The target is an NADPH-dependent FMN reductase-like domain-containing protein from Bacteroidota, and the sequence shown may be a single domain of it.

Target sequence: MNIVVISGSARPQRRSHQVALEVQRRLSNRQHSCSLLDVKALNLPLLENTLAETANPSAVLKETSASIAACDALVVVSPEHNGSYSGALKNTMDYFYQEYSRKVFGLVAVSSGMLGGVNAARNMQHYALRLHGIVYPEFLLTPKVQTLFTDGQLTDEGYGQRLDKFLDGFLWLAEAIKGAKEQKEK

The site is an exposed target strand and the helices that flank it. The binder is a 92-residue minibinder.

Starting binder sequence: SDLDALKKFLKKLEKRGEVELEIAPAKPGISQSPPAAEKNGKLSEVFHAPAYANGVGVAVNVRLFPDISKEEARKLNKLMRRAAESAVKALN

Backbone model:
Amino acid sequence: MNIVVISGSARPQRRSHQVALEVQRRLSNRQHSCSLLDVKALNLPLLENTLAETANPSAVLKETSASIAACDALVVVSPEHNGSYSGALKNTMDYFYQEYSRKVFGLVAVSSGMLGGVNAARNMQHYALRLHGIVYPEFLLTPKVQTLFTDGQLTDEGYGQRLDKFLDGFLWLAEAIKGAKEQKEK
Amino acid sequence: SDLDALKKFLKKLEKRGEVELEIAPAKPGISQSPPAAEKNGKLSEVFHAPAYANGVGVAVNVRLFPDISKEEARKLNKLMRRAAESAVKALN
């Protein structure tokens, strides 16, 4: 399948980006094609006009839209900021709308705290449903992210097993929905 | 340079069929990682390294096949990190 992974932090020392890279790596190793959307490097300005409201969109904006529109499913990775997902993620994702419709969403929240970003995950569920997404009901929480990686590599075996279990369920749902979409309707 | 060392080592490994290297163009913040490939009944691992400068980007994709030694894989990882760090410094 073609899967979009969104790295939702624009902060300088963003540990959630390591999680996004690990999600992407494990999906690639399971023989899926991945588009990595990095909100920091996309650096979209504070939203004034959506893609649909823009007469002459930038090449970056058009390619982002094309990547989302062409994917079978998305994994959204966000740190928890002030009890929600990041402002940078919100700003970036709000440029698009129709591209999300009936896409399968997997949700990964990241925190340095013990609760693993549970409030960000719940807010992302609401957001993905509002975008007409099909949300895999189990989100992946990432408590104490500062303890999970060494030299950019995931070293915590327990989190690695939870990540694999999350991906198994997410991919099962995404495959089922892809199959339903491939059934032609007259 | 760190880039020259990486290039020489990758060329050696590629000649022996232990890696596949792809350098693909990318828009800033949008990069593509290929799926793992099967060779001789064994599945590769994929390493994806996007890099961005001056409104342009590339994605460096490396497939590592299981016949690469653990020592060579560690050396490749070190060379890739050093090359990435040197590239970031050169852009500042």

All structures and outcomes here are predicted, and none comes from a measurement.

In the starting design, the binder's second strand pairs with the target strand: binder G29, S31 and S33 form backbone hydrogen bonds with target D38, L36 and C34, respectively. On one side of this pairing, binder I30 reaches into a largely hydrophobic patch around target L37 and L42. On the other, the binder's third strand lies against the target helix bearing Q24, S28 and N29. Each variant makes one replacement in the best design so far and is compared with it.

## Variant 1: A36→L

In our computational screen, A36→L is predicted to weaken binding sharply. Binder A36 sits in the loop after the second strand, where it shares a backbone hydrogen bond with target S28 and rests against target N29. With leucine, no reliable bound arrangement emerges. The backbones approach closely here, so there is probably too little room for a larger side chain. Alanine stays.

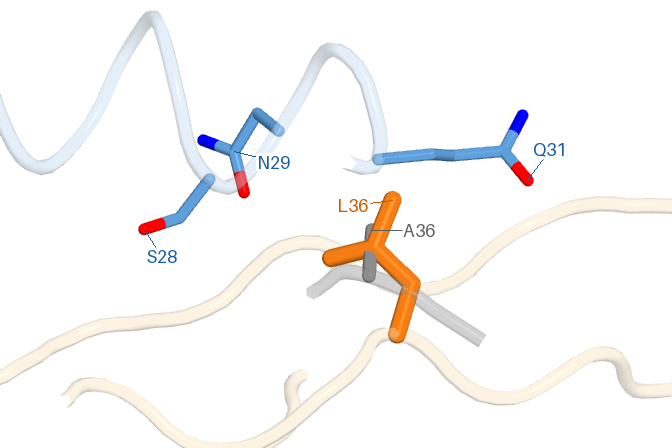
A36→L beside target S28, N29 and Q31, with the old side chain in gray, the new one in orange and target residues in blue. Each close-up shows one of several predicted models, with close polar atoms joined by dashes; only those that persist from model to model count as bonds in the text.

## Variant 2: I30→N

Should the binder carry I30→N, its affinity for the target is expected to fall steeply. From the second strand, binder I30 nestles among target L37, L42, V60, E63 and T64. The asparagine variant cannot be placed on the target with confidence. A likely reason is that a short, polar amide covers this greasy patch poorly and is costly to pull out of water. Isoleucine is kept.

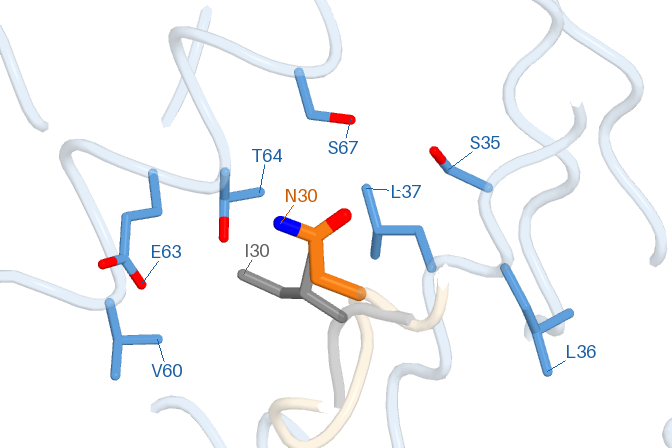
I30→N, with target residues including L37, V60, E63 and T64.

## Variant 3: G29→W

In the G29→W variant, the modelled bond with the target is about as strong as in the best design so far. Binder G29, in the loop before the second strand, offers only its backbone hydrogen bond to target D38. Tryptophan keeps that bond, spreads over target A41, L42, V60 and E63, and hydrogen-bonds to target T64.

Nearby, binder I30 gains contact with target S35, and binder S33 and P34 add hydrogen bonds to target C34 and S28, respectively. However, binder I30 loses target L42 and E63, and binder Q32 no longer rests on target S35. The large ring seems to take over surface that isoleucine already covered, so gains and losses may cancel. The replacement is not carried forward.

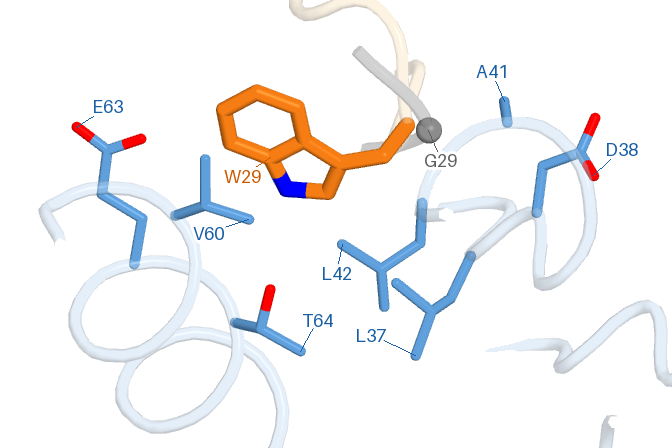
G29→W, with target residues including D38, A41, L42, V60, E63 and T64.

## Variant 4: V46→I

Computation predicts that V46→I greatly weakens binding. Binder V46, on the third strand, presses against target S28 while its backbone hydrogen-bonds to target N29. Isoleucine is only one carbon larger, yet it gives no dependable model of the complex. The fit against the target helix may be too tight for the extra bulk. Valine remains.

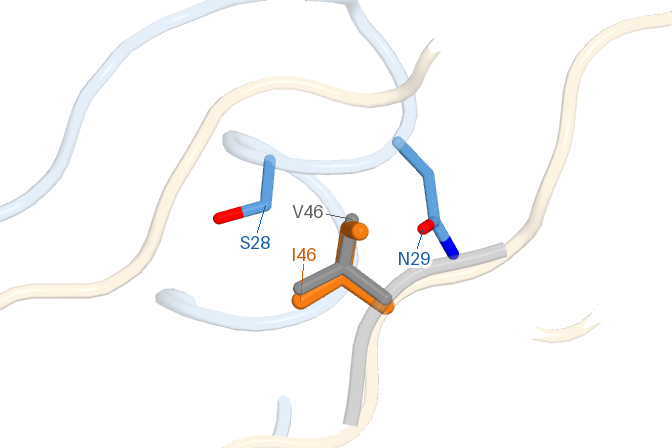
V46→I beside target S28 and N29.

## Variant 5: V46→A

With V46→A, the binder's predicted affinity drops heavily. Alanine lacks the branches that valine lays against target S28. Its backbone could in principle still bond to target N29, but the binder finds no convincing position. Since a larger and a smaller side chain both fare badly, the spot appears to need valine's particular size, and alanine's weaker preference for strands may add to the loss. Valine is again retained.

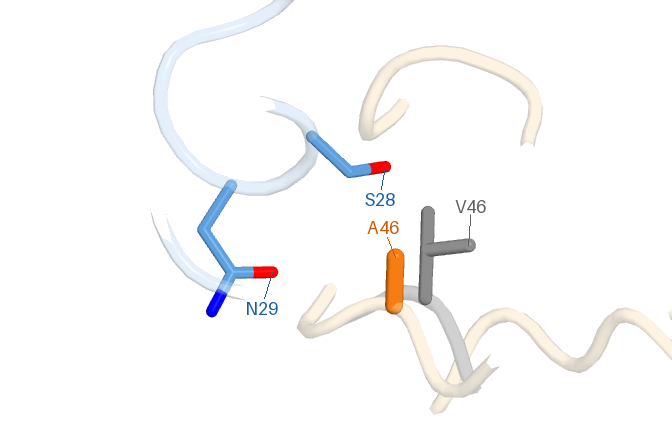
V46→A beside target S28 and N29.

## Variant 6: S33→V

In the S33→V variant, computed binding is far weaker than in the best design so far. Binder S33, on the second strand, pairs with the backbone of target C34, hydrogen-bonds to target Q24 and S28, and lies against Q24. Valine leaves the binding geometry unresolved. It puts a branched hydrocarbon where a hydroxyl was, which probably deprives these polar neighbours of a partner and may also crowd them. Serine stays.

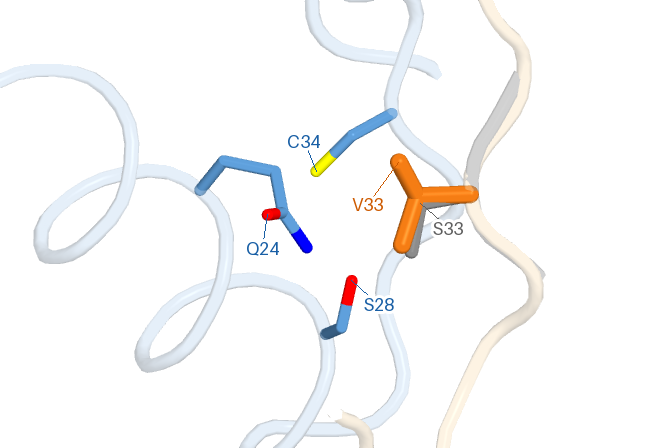
S33→V with target Q24, S28 and C34.

## Variant 7: E45→G

In the screen, E45→G is predicted to weaken binding severely. Binder E45, on the third strand, only grazes target R25 and N29, yet the glycine variant yields no trustworthy complex. Such slight contacts do not explain the result. Glycine makes a backbone flexible, so it may loosen the strand that holds neighbouring binder V46 against the target. The replacement is dropped.

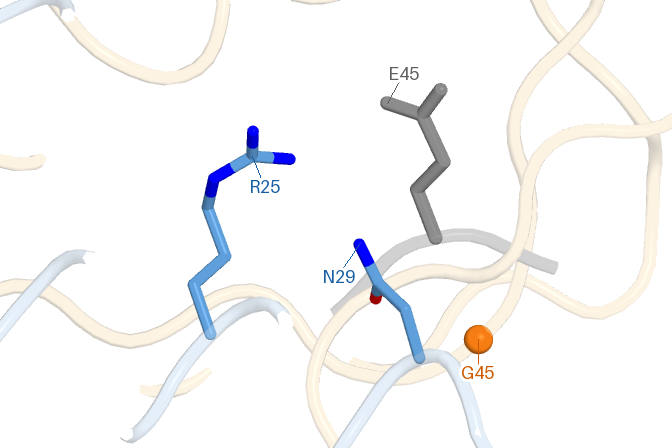
E45→G, laid onto the earlier design's pose, with target R25 and N29.

## Variant 8: Q32→Y

Should the binder carry Q32→Y, a large fall in affinity is expected. Binder Q32 reaches across from the second strand to lie on target S35 and hydrogen-bond with it. With tyrosine, the binder's placement becomes uncertain. A rigid aromatic ring plausibly cannot reproduce the bond made by a flexible amide, and it may be too bulky beside the paired strands. Glutamine is kept.

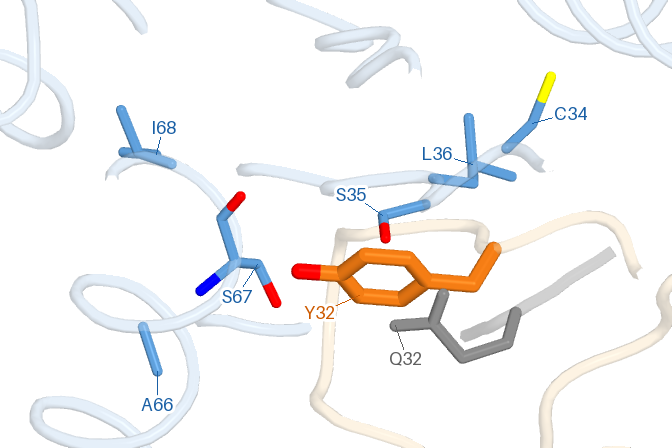
Q32→Y, laid onto the earlier design's pose, with target residues including S35, A66, S67 and I68.

## Variant 9: I30→Q

In the I30→Q variant, the predicted bond with the target is much weaker than in the best design so far. Isoleucine's fit among target L37, L42, V60, E63 and T64 gives way to a complex with no well-defined arrangement. Glutamine is longer than asparagine but also fares badly, which suggests that reach cannot substitute for a branched, nonpolar side chain. Isoleucine remains.

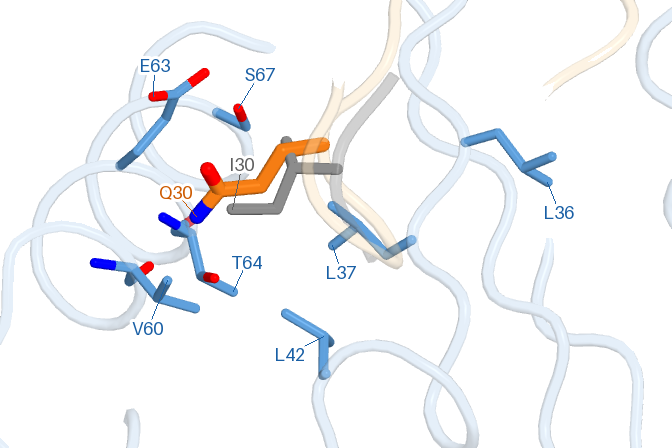
I30→Q, laid onto the earlier design's pose, with target residues including L37, L42, V60 and T64.

## Variant 10: S33→G

Our calculations predict that S33→G weakens binding drastically. Glycine removes the hydroxyl that binder S33 offers to target Q24 and S28, and no credible bound structure results. Crowding cannot be the cause this time. Glycine and valine both lack the hydroxyl, so lost hydrogen bonding is the simplest shared explanation. Serine is retained.

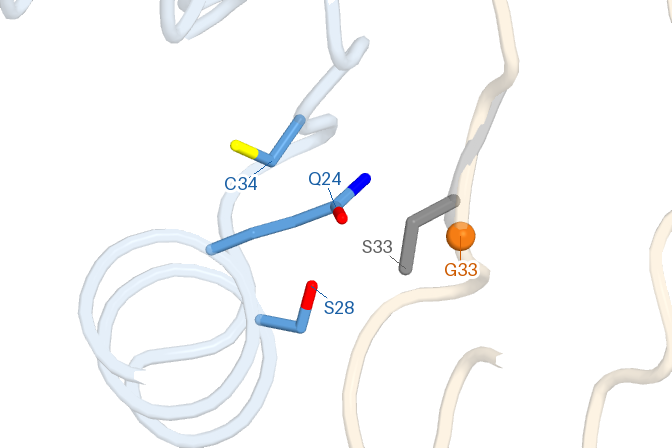
S33→G with target Q24, S28 and C34.

## Variant 11: S31→E

If the binder carries S31→E, its modelled affinity falls a long way. Binder S31 lies in the middle of the strand pairing, bonded backbone to backbone with target L36. The glutamate variant has no reliable position on the target. That backbone contact alone does not explain the loss, though a long, charged side chain may be hard to accommodate near the target leucine. The replacement is set aside.

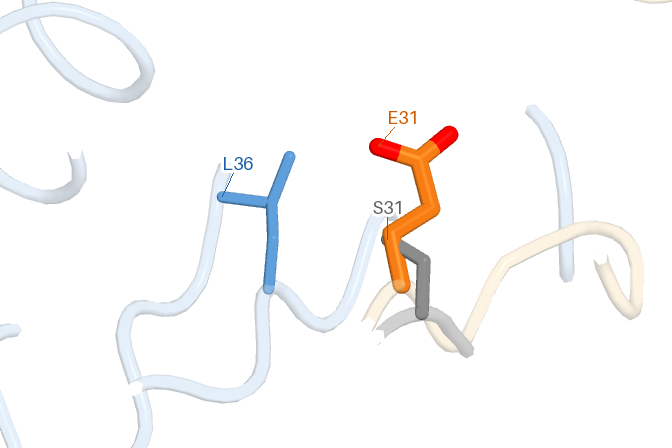
S31→E beside target L36.

## Variant 12: G29→A

In the G29→A variant, computed binding is weaker than in the best design so far. Alanine preserves the backbone bond to target D38 and adds contact with target A41 and L42. Elsewhere, binder P28 meets target V60, binder E45 forms a salt bridge with target R25, and binder H48 hydrogen-bonds to target Q24. Against that, binder I30 loses target L42, and binder P35 loses target S33.

Both side chains tried at binder position 29 take target L42 away from binder I30. Tryptophan may cover enough surface to repay that cost, whereas alanine may not. Glycine stays.

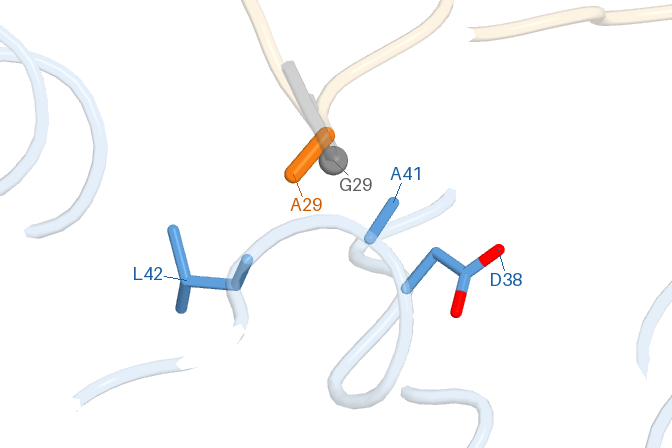
G29→A with target D38, A41 and L42.

## Variant 13: E45→V

In our computational screen, E45→V is predicted to strengthen binding. Glutamate skims target R25 and N29, and valine only brushes N29, so direct contact does not account for the gain. The new interactions arise elsewhere: binder P50 settles on target L21, while on the binder's second helix K70 forms a salt bridge with target E157 and R74 leans on target Q153.

Valine favors strand geometry more than glutamate does, and glycine favors it less, matching the order of outcomes at this position. A steadier third strand may therefore help seat the rest of the binder. E45→V is carried forward.

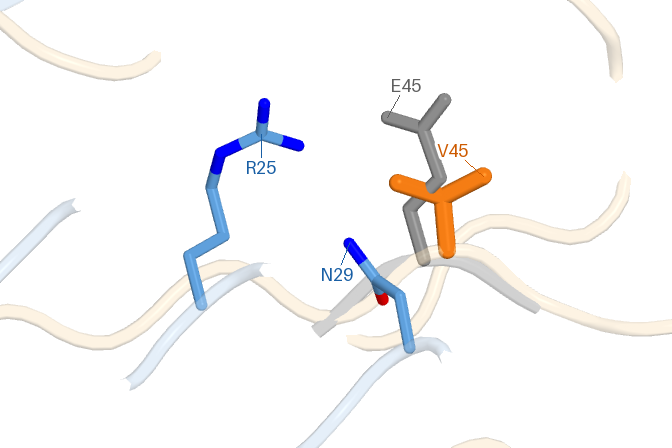
E45→V beside target R25 and N29.

## Variant 14: A59→Q

Should the binder also carry A59→Q, its affinity is expected to rise. Position 59 is on the binder's fourth strand, and neither alanine nor glutamine makes lasting contact with the target. The variant even loses the salt bridge from binder K27 to target E63 and the contact of binder P50 with target L21. The contacts do not explain the improvement, though an effect on the binder's own fold is possible. A59→Q joins E45→V in the best design so far.

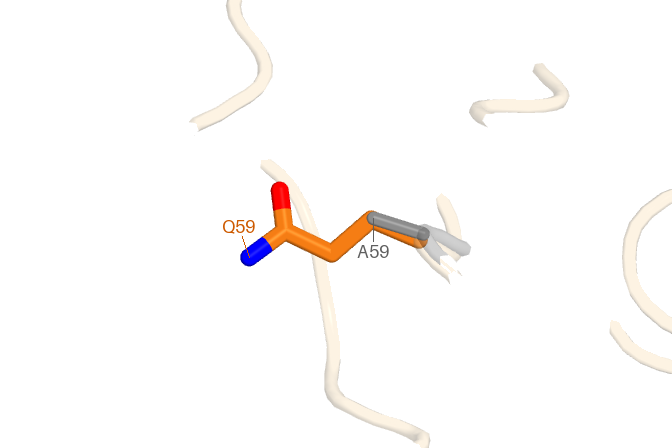
A59→Q, with no target residue close enough to be drawn.

## Variant 15: V45→E

In the V45→E variant, the predicted bond with the target is far weaker than in the best design so far. This restores the original glutamate while keeping binder Q59. Either residue at position 45 makes only glancing contact with target N29, but with glutamate, binder K70 loses its salt bridge to target E157 and the backbone of binder R74 loses its hydrogen bond to target Q153. The reversal supports the idea that valine acts indirectly, helping the second helix engage the target. Valine is kept.

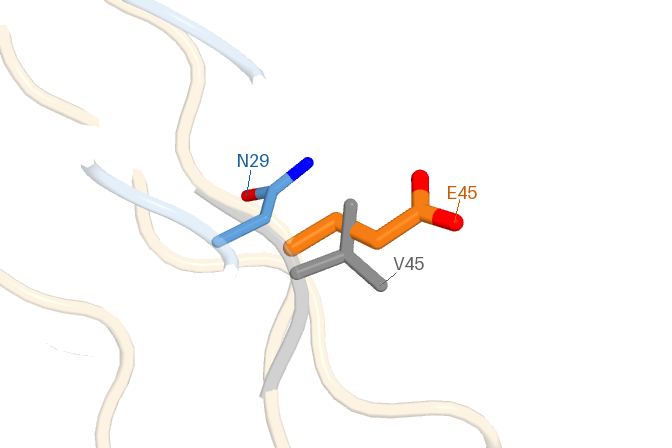
V45→E beside target N29.

## The final design

The best design overall carries E45→V and A59→Q. It is predicted to bind far better than the starting design, and its interface is modelled with confidence.

Final binder sequence: SDLDALKKFLKKLEKRGEVELEIAPAKPGISQSPPAAEKNGKLSVVFHAPAYANGVGVQVNVRLFPDISKEEARKLNKLMRRAAESAVKALN

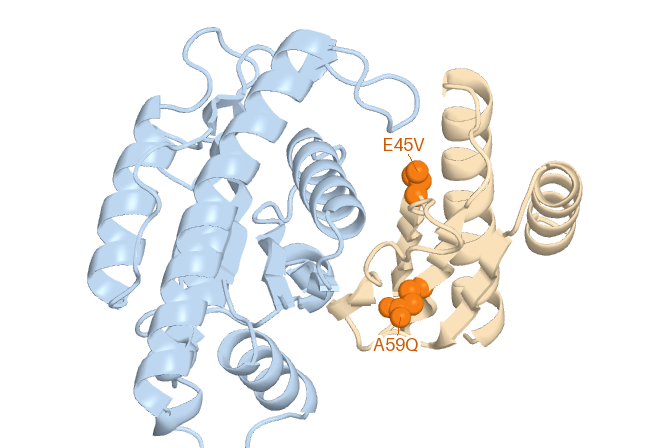
The whole final complex, with the target in pale blue, the binder in pale orange and the side chains that differ from the start as orange spheres.

## What this target wants from a binder

The predictions favor a binder strand that pairs with target C34, L36 and D38, with closely fitted side chains on both sides. Binder position 30 suits a branched hydrophobic residue, isoleucine, against target L37 and L42. Binder position 33 suits serine, whose small hydroxyl can bond to target Q24 and S28. Between them, the binder does best with a small serine at 31 and a glutamine at 32 that bonds to target S35. Against target S28 and N29, the preferred binder residues are alanine at 36 and valine at 46.

Beyond this core, the predictions favor a strand-forming valine at binder position 45, which accompanies contacts from binder K70 and R74 to target E157 and Q153. They also favor glutamine at binder position 59, for reasons that remain unclear.

In the binder, they argue against polar amides at 30, glutamate at 31, tyrosine at 32, loss of the hydroxyl at 33, leucine's bulk at 36, glycine or glutamate at 45, and a step up or down in size at 46. Glycine is sufficient at 29, where alanine lowers predicted affinity and tryptophan adds contacts for no net gain.